The starting design is a 69-residue helical minibinder set against ribose-phosphate pyrophosphokinase. Every structure here, and every conclusion about binding, comes from computation and not from measurement.

Target sequence: MPDMKLFSGNSIPKLAKFIANRLYINLGKASVGRFSDGEISVQINENVRGSDVFIIQSTCSPTNDNIMELVVMVDSLRRASAGRITAVIPYFGYARQDRRVRSARVPITAKVVADFLSSIGVDRVLTVDLHAEQIQGFFDVPVDNVFGSLILLEDMLQRELKNPIVVSPDIGGVVRARAIAKLLYDTDMAIIDKRRPRANVSQIMNIIGDVANRDCILVDDMIDTGGTLCKAAEALKERGAKRVFAYATHPVFSGDAPKNLKNSVIDEVVVCDTIPLSENIELLPNVRTLTLSGMLAEAIRRISNEESISAMFEH

Starting design: GLAEFSPEAKETDQVTRDAARERGREEVLPQIDKATQDNEDEYPEFAAYAEVALVNGSEALFEEILAMV

In silico complex, binder last:
């Protein structure tokens, strides 16, 4: 049986260490830095010949640097004769660029990144809550997409929720919201749909479902700037919602997210640790992080032992 | 309302919701499909709205959706 080796890039060092701890191993010895001109510098400082190697790297902001770190780390390990290389990418950057828009001259950048990883010699990918399932088809290698939403659901189940209702922030998220509502006491769901606006379109959202006097649980795969999410929470409160919670796997939190969340009516925002939080977000009293280290460690163990990943999510 | 979880209220409510789901599938969804000319690409919101009404088992929500079409 090949030895398991776990290496980390620079994007999520805390999560990488938590995963290693759950596997009862140390992170492998590597130097991952930069030359004076900004070119990424990588050196693997231990023997990896024939090993089952996992590289942990979210391709979050600074996105292009974190992609290049992953790519050149793979090349270094491949040239050192690693037996198999699995890219563990908790947050897969560019996933939202998965199709052309109305024949515009735009890239399908998720495919470009998948091609980088396939071409450089990645043997397998493990990721969490990929933005669109069809992105798995862009890879020429197996992709395991695990459901961080189940860790979010565990937290929801431990709350004292009052007459809960699961809310999709748009019509595109209805399948996700339905799945969560089923597992959260088979509760009702609602949709916020700005495609059917009332007067003053930009400020009013149509809500389908009865949210009055209920704890509303907004669910999504990620929170980026949070602007739409915060407006959704305002709309829910205006319709008589008791409390509004927001759960998402990936804490992108770009742009004005700290200001938007600070000024919002959201009672609590709960995210996973797939992307490190900025100081401005960490200072917010209503933002909480759940670790995916246990789930990712178990997935890695199953990959290394040739066990089923899908069994983690079956009854 | 003022009610928390109640097993008795949930059981009775479940029967009512199941009846609404059955009526929605048999009577309401065909009317929505006819009104939107079976073109889900032009009216993707009504498929999602119908999903909410089915999940909730809400007669009132089915009626609200019909009024929109």
């Amino acid at each position: 049986m090949p030895d398991m080796k776990l290496f980390s890039g620079n994007s999520i060092p805390k999560l990488a260490k938590f995963i290693a701890n759950r596997l009862y191993i140390n992170l492998g010895k590597a130097s991952v830095g930069r030359f004076s001109d900004g070119e990424i510098s990588v050196q693997i400082n231990e023997n990896v010949r024939g090993s089952d190697v996992f590289i942990i790297q979210s391709t979050c902001s600074p996105t292009n640097d974190n992609i290049m770190e992953l790519v050149v780390m793979v090349d270094s390990l491949r040239r050192a004769s690693a037996g198999r290389i699995t890219a563990v990418i908790p947050y897969f950057g560019y996933a939202r660029q998965d199709r052309r828009v109305r024949s515009a001259r735009v890239p399908i950048t998720a495919k470009v990144v998948a091609d980088f990883l396939s071409s450089i010699g990645v043997d397998r990918v493990l990721t969490v809550d990929l933005h669109a399932e069809q992105i798995q088809g862009f890879f020429d290698v197996p992709v395991d997409n695990v459901f961080g939403s189940l860790i979010l659901l565990e937290d929801m189940l431990q709350r004292e929720l009052k007459n809960p209702i699961v809310v999709s922030p748009d019509i595109g998220g209805v399948v996700r919201a339905r799945a969560i509502a089923k597992l959260l006491y088979d509760t009702d769901m609602a949709i916020i749909d700005k495609r059917r606006p009332r007067a003053n379109v930009s400020q009013i959202m149509n809500i389908i479902g009865d949210v009055a006097n209920r704890d509303c649980i907004l669910v999504d795969d990620m929170i980026d700037t949070g602007g739409t999410l915060c407006k959704a929470a305002e709309a829910l409160k205006e319709r008589g919602a008791k409390r509004v919670f927001a759960y998402a796997t990936h804490p992108v939190f770009s742009g004005d997210a700290p200001k938007n969340l600070k000024n919002s009516v959201i009672d609590e925002v709960v995210v996973c640790d797939t992307i490190p939080l900025s100081e401005n977000i960490e200072l917010l009293p209503n933002v909480r992080t759940l670790t995916l280290s246990g789930m990712l460690a178990e997935a890695i163990r199953r990959i290394s032992n040739e066990e089923s990943i899908s069994a983690m999510f079956e009854h | 309302g003022l009610a928390e979880f109640s097993p008795e209220a949930k059981e009775t409510d479940q029967v009512t919701r199941d009846a609404a789901r059955e009526r929605g599938r048999e009577e309401v969804l065909p009317q929505i499909d006819k009104a939107t000319q079976d073109n889900e690409d032009e009216y993707p919101e009504f498929a999602a709205y119908a999903e909410v009404a089915l999940v909730n088992g809400s007669e009132a929500l089915f009626e609200e959706i019909l009024a929109m079409v």

The binder rests mainly on its third helix, whose P44, A48, Y49, V52 and V55 cover a patch that includes target I171, M189, I191 and I208. Binder R17, E45 and E51 form salt bridges with target D188, R196 and R178, respectively. Each candidate carries mutations in the binder and is compared with the incumbent, the best design so far.

Q: Binder N56 lies against target D188 and hydrogen-bonds to the backbone of target M189. What does N56R do?

A: Predicted affinity is far lower, and no reliable pose emerges. Arginine is probably too long to preserve the backbone bond.

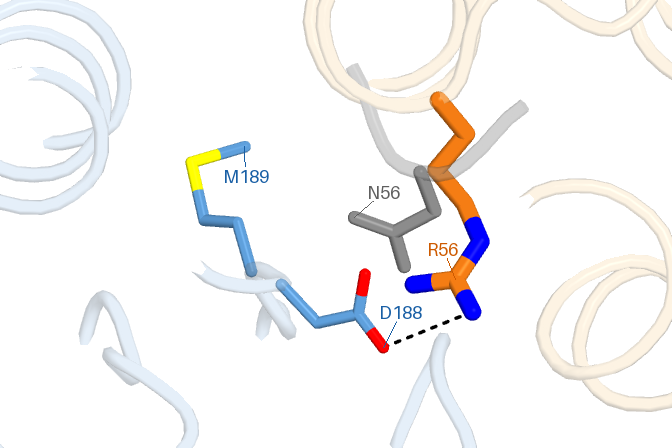
N56R near target D188 and M189, with the old side chain gray, the new one orange and target residues blue. Dashes in these pictures mark polar contacts in a single prediction; the discussion ignores those that don't recur across predictions.

Q: E51 packs against target R178 and forms a salt bridge with it. How does E51L fare?

A: It is expected to enhance affinity and becomes the incumbent. L51 meets target V174, as A48 now does, and Y49 reaches target I171. Nonpolar packing seems worth more here than the ion pair.

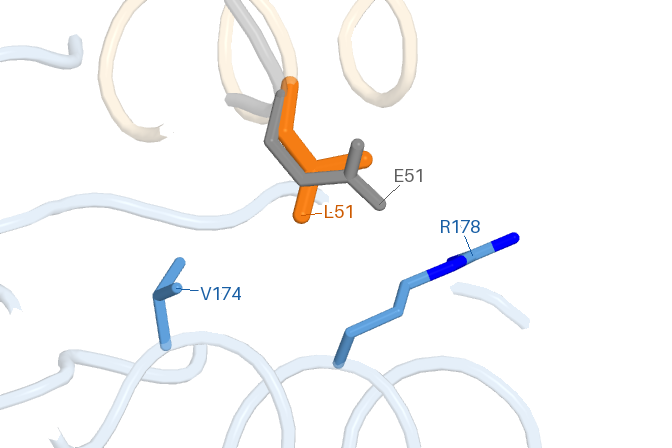
E51L with target V174 and R178.

Q: R21 has no steady target contact, V55 rests on target R178 and M189, and M68 grazes target I208. What follows from R21K, V55I and M68L together?

A: This candidate is expected to be a much weaker binder, with no dependable pose. Isoleucine may crowd position 55, but no mutation can be singled out.

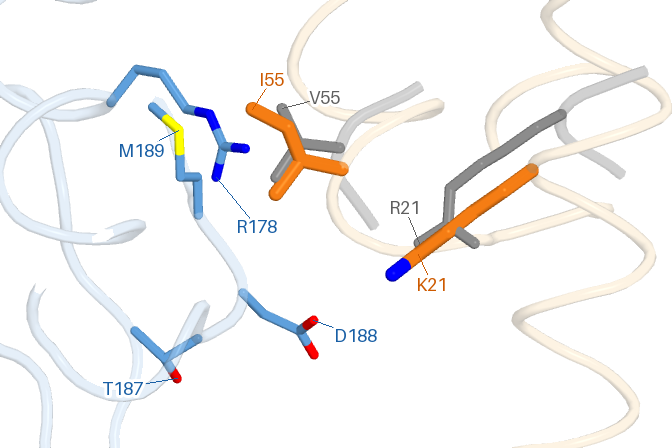
V55I and R21K with target R178, T187, D188 and M189.

Q: A35, in helix 2, makes no lasting contact with the target. Does A35G matter?

A: Predicted affinity is much lower, and the binder cannot be placed confidently. Contacts do not explain this, though glycine may destabilize the helix.

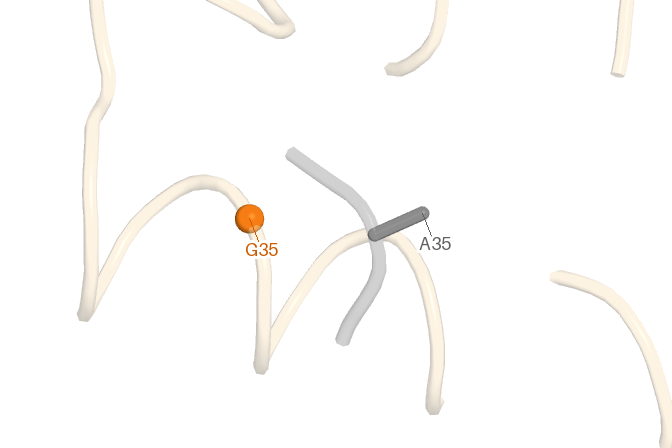
A35G laid onto the earlier pose, with no target residue close enough to draw.

Q: Y49 touches target I171, D193 and I208 and hydrogen-bonds to D193. What about Y49I?

A: It is expected to reduce affinity. I49 keeps only target I208, and L61 leaves target G209. Isoleucine likely lacks the ring's reach, and it has no hydroxyl to offer.

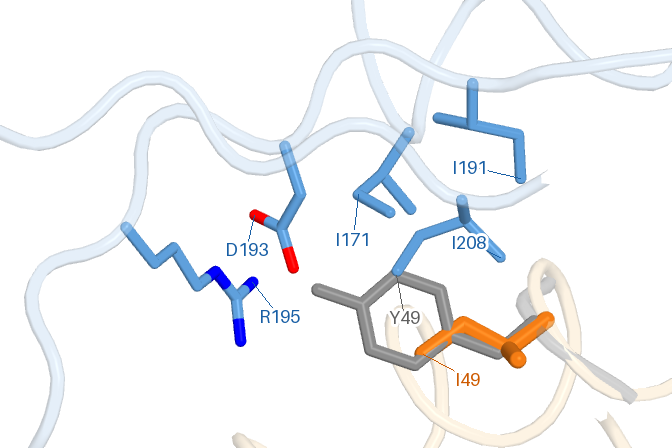
Y49I with target I171, I191, D193, R195 and I208.

Q: E64, in helix 4, brushes target I207 and I208. How does E64R compare?

A: A much weaker binder is expected. R64 hydrogen-bonds to the backbone of target I207, but the pose shifts and Y49 loses target I171. The new bond may come at the expense of central packing.

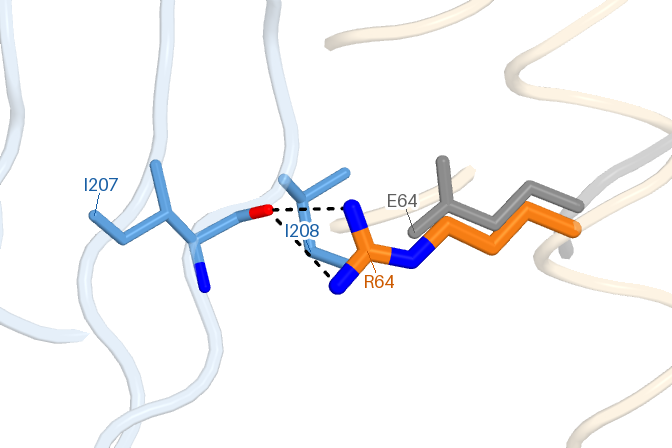
E64R with target I207 and I208.

Q: E27, in helix 2, has no steady target contact. What does E27D do?

A: Predicted affinity is higher, so D27 is carried forward. It makes no steady contact either, but the pose shifts: in helix 1, E8 pairs with target R99, while E11 and V15 settle on target V175. R17 loses target D188, and L61 loses target G209. The effect appears indirect, and contacts do not reveal how the shorter side chain causes it.

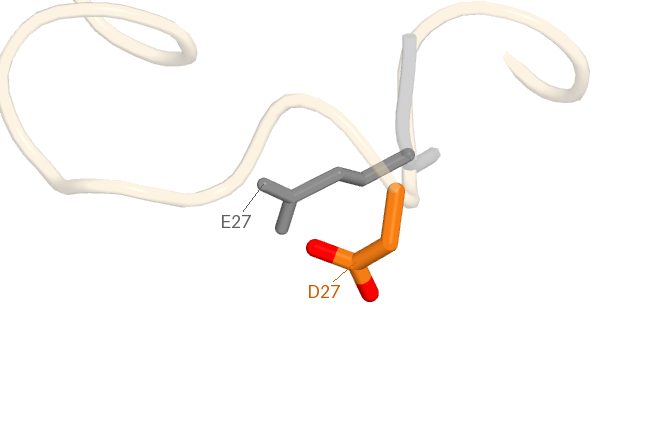
E27D with the two binders superimposed and no target residue close enough to draw.

Q: L51 now lies against target V174, R178 and M189. What happens on reverting it with L51E?

A: The reversal is expected to reduce affinity. E51 touches target V174 and restores the salt bridge to R178, but loses M189. The pose shifts, restoring the R17 and L61 contacts while undoing those just gained by E8, E11 and V15. Leucine may help hold the pose that engages helix 1.

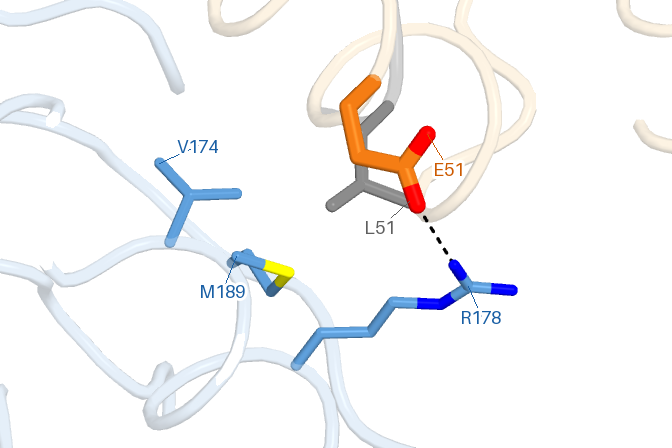
L51E with target V174, R178 and M189.

Q: N56 still touches target D188 and bonds to the M189 backbone. How does N56K fare?

A: It is expected to be a weaker binder. K56 forms a salt bridge with target D188, but gives up the backbone bond and approaches the like-charged target R214. L51 also loses target V174, and L61 loses target I208. As with arginine, a long, positive side chain seems a poor fit.

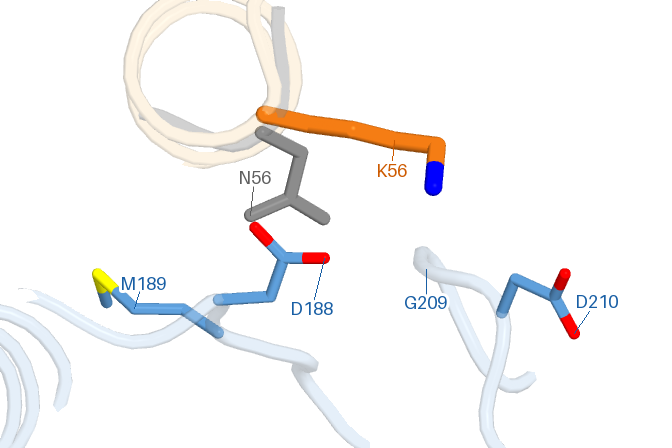
N56K with target D188, M189, G209 and D210.

Q: R23 forms a salt bridge with target D186 while sitting near the like-charged target R178. What does R23Q do?

A: Predicted affinity is lower. Q23 has no steady contact, E42 loses a salt bridge to target R196, and L51 leaves target M189. Pairing with D186 apparently outweighs the repulsion.

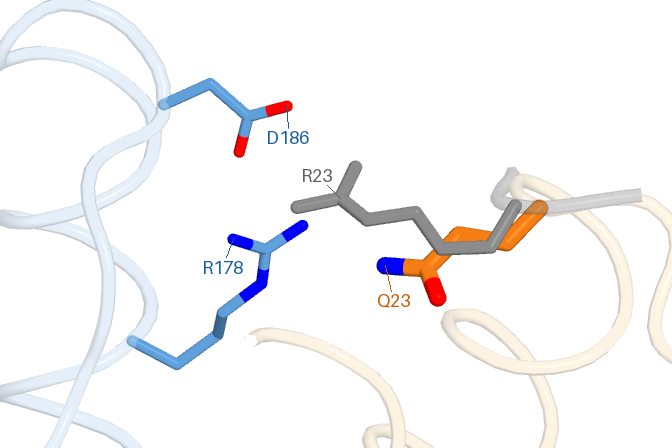
R23Q with target R178 and D186.

Q: E11 touches target V175, V15 touches target V175 and R178, and R23 pairs with target D186. What of E11R, V15L and R23D together?

A: The combination is expected to reduce affinity. R11 only skims target E133 and V175, L15 keeps the valine's partners, and D23 has no steady contact. T12 gains target V174, while L51 loses it and M189. Losing R23 is a plausible cause, given R23Q, although the three mutations are not separated here.

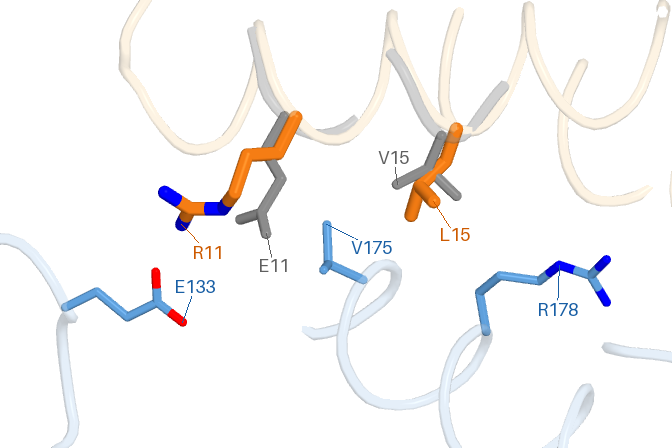
V15L and E11R with target E133, V175 and R178.

Q: P44 grazes target I171, E45 packs against it, and A50 has no steady target contact. How do P44M, E45Y and A50L fare together?

A: This candidate is expected to be a stronger binder, and all three mutations join the incumbent. M44 packs on target I171, Y45 spans target I171, D193 and R195, and L50 makes no steady contact. Fuller coverage of I171 may explain the gain, but the credit cannot be divided.

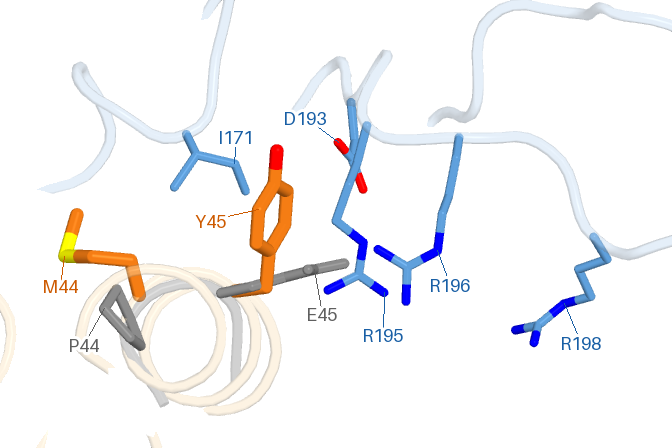
E45Y and P44M with target I171, D193, R195, R196 and R198.

Q: E11 rests on target V175. What does E11R do alone?

A: Predicted affinity is about the same, and the incumbent stays. R11 still touches target V175, though P7 loses target Q134. This contact probably uses the side chain's carbon stem, whatever its charge.

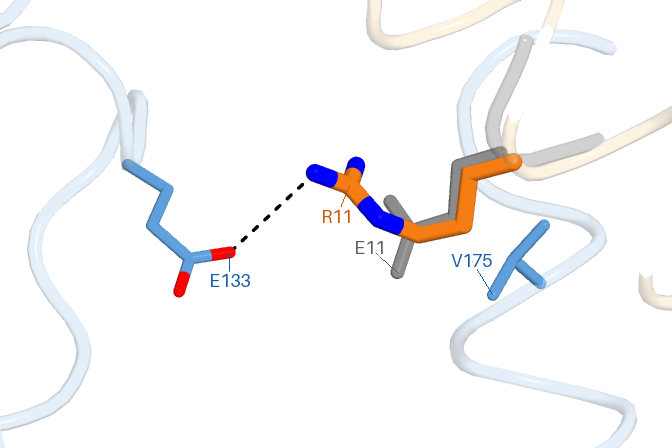
E11R with target E133 and V175.

Q: L51 covers target V174, R178 and M189. What about L51S?

A: It is expected to reduce affinity sharply. S51 scarcely reaches target V174, and the pose shifts. R17 regains target D188, but P7, E11 and V15 lose their contacts with target Q134 and V175. Serine is probably too small and polar to fill the site.

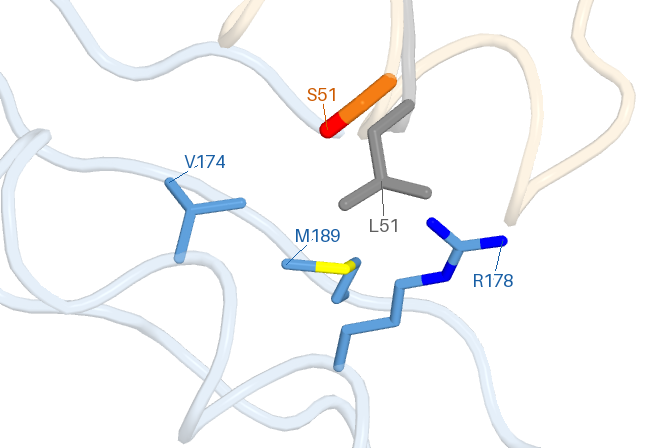
L51S with target V174, R178 and M189.

Q: Y45 and Y49 share target I171 and D193, while V52 sits on target M189, I191 and I208. What follows from Y45E, Y49V and V52W together?

A: Predicted affinity is far lower, with no trustworthy pose. Removing both rings may strip away packing, and tryptophan may overfill position 52, but their separate effects are unknown.

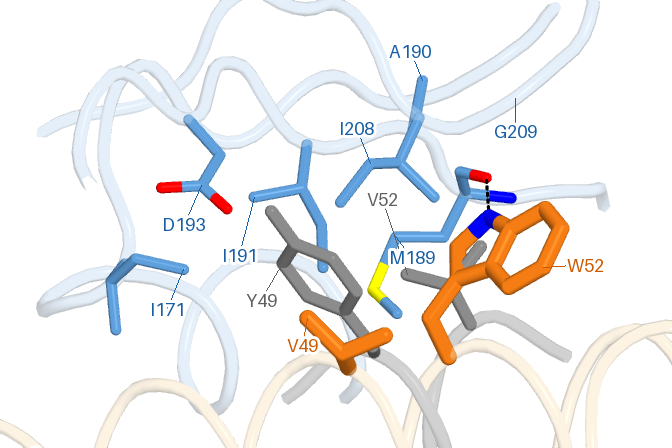
V52W and Y49V with target I171, M189, I191, D193 and I208.

Q: N56 lies beside target D188 and bonds to the M189 backbone. How does N56D compare?

A: Predicted affinity is essentially unchanged, so N56 stays. D56 keeps both contacts despite the like charge of target D188, while P7 loses target Q134. Across the variants at 56, a short side chain and the backbone bond seem to matter more than charge pairing.

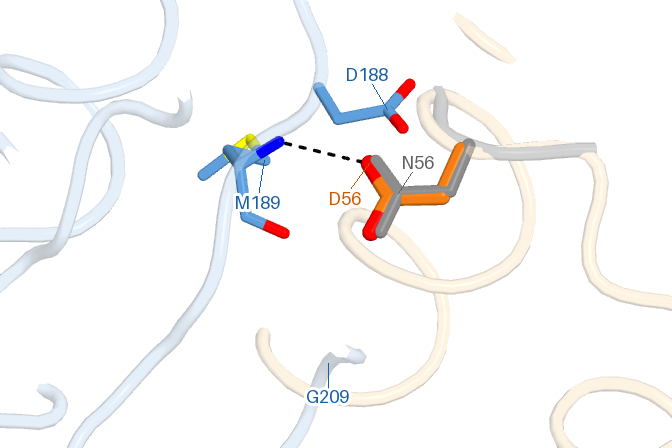
N56D with target D188, M189 and G209.

The best design overall carries E27D, P44M, E45Y, A50L and E51L. It has a confidently modelled interface and is expected to be a much stronger binder than the starting design.

Final design: GLAEFSPEAKETDQVTRDAARERGREDVLPQIDKATQDNEDEYMYFAAYLLVALVNGSEALFEEILAMV

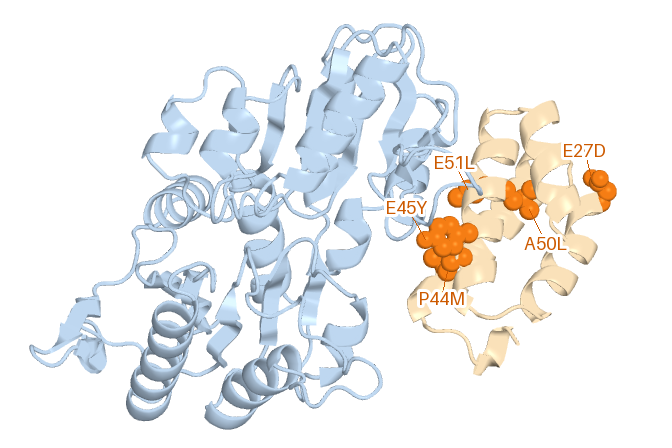
The final complex, with the target pale blue, the binder pale orange and side chains that differ from the start as orange spheres.

Against this target, the predictions favor a largely nonpolar face on helix 3. They prefer leucine at binder position 51, over target V174, R178 and M189, and tyrosine at 49, reaching target I171 and I208 and bonding to D193. M44 and Y45, favored as a group with L50, cover target I171. Valines at 52 and 55 complete the face, though larger residues there appear only in combinations.

At the edges, the predictions favor asparagine or aspartate at 56 for the target M189 backbone, arginine at 23 for target D186, and aspartate at 27, which accompanies helix 1 settling on target V175. Position 11 accepts either glutamate or arginine. They disfavor long, positive side chains at 56, arginine at 64, glycine at 35, isoleucine at 49, and serine or glutamate at 51. A new salt bridge or hydrogen bond is not expected to help when it costs the surrounding packing.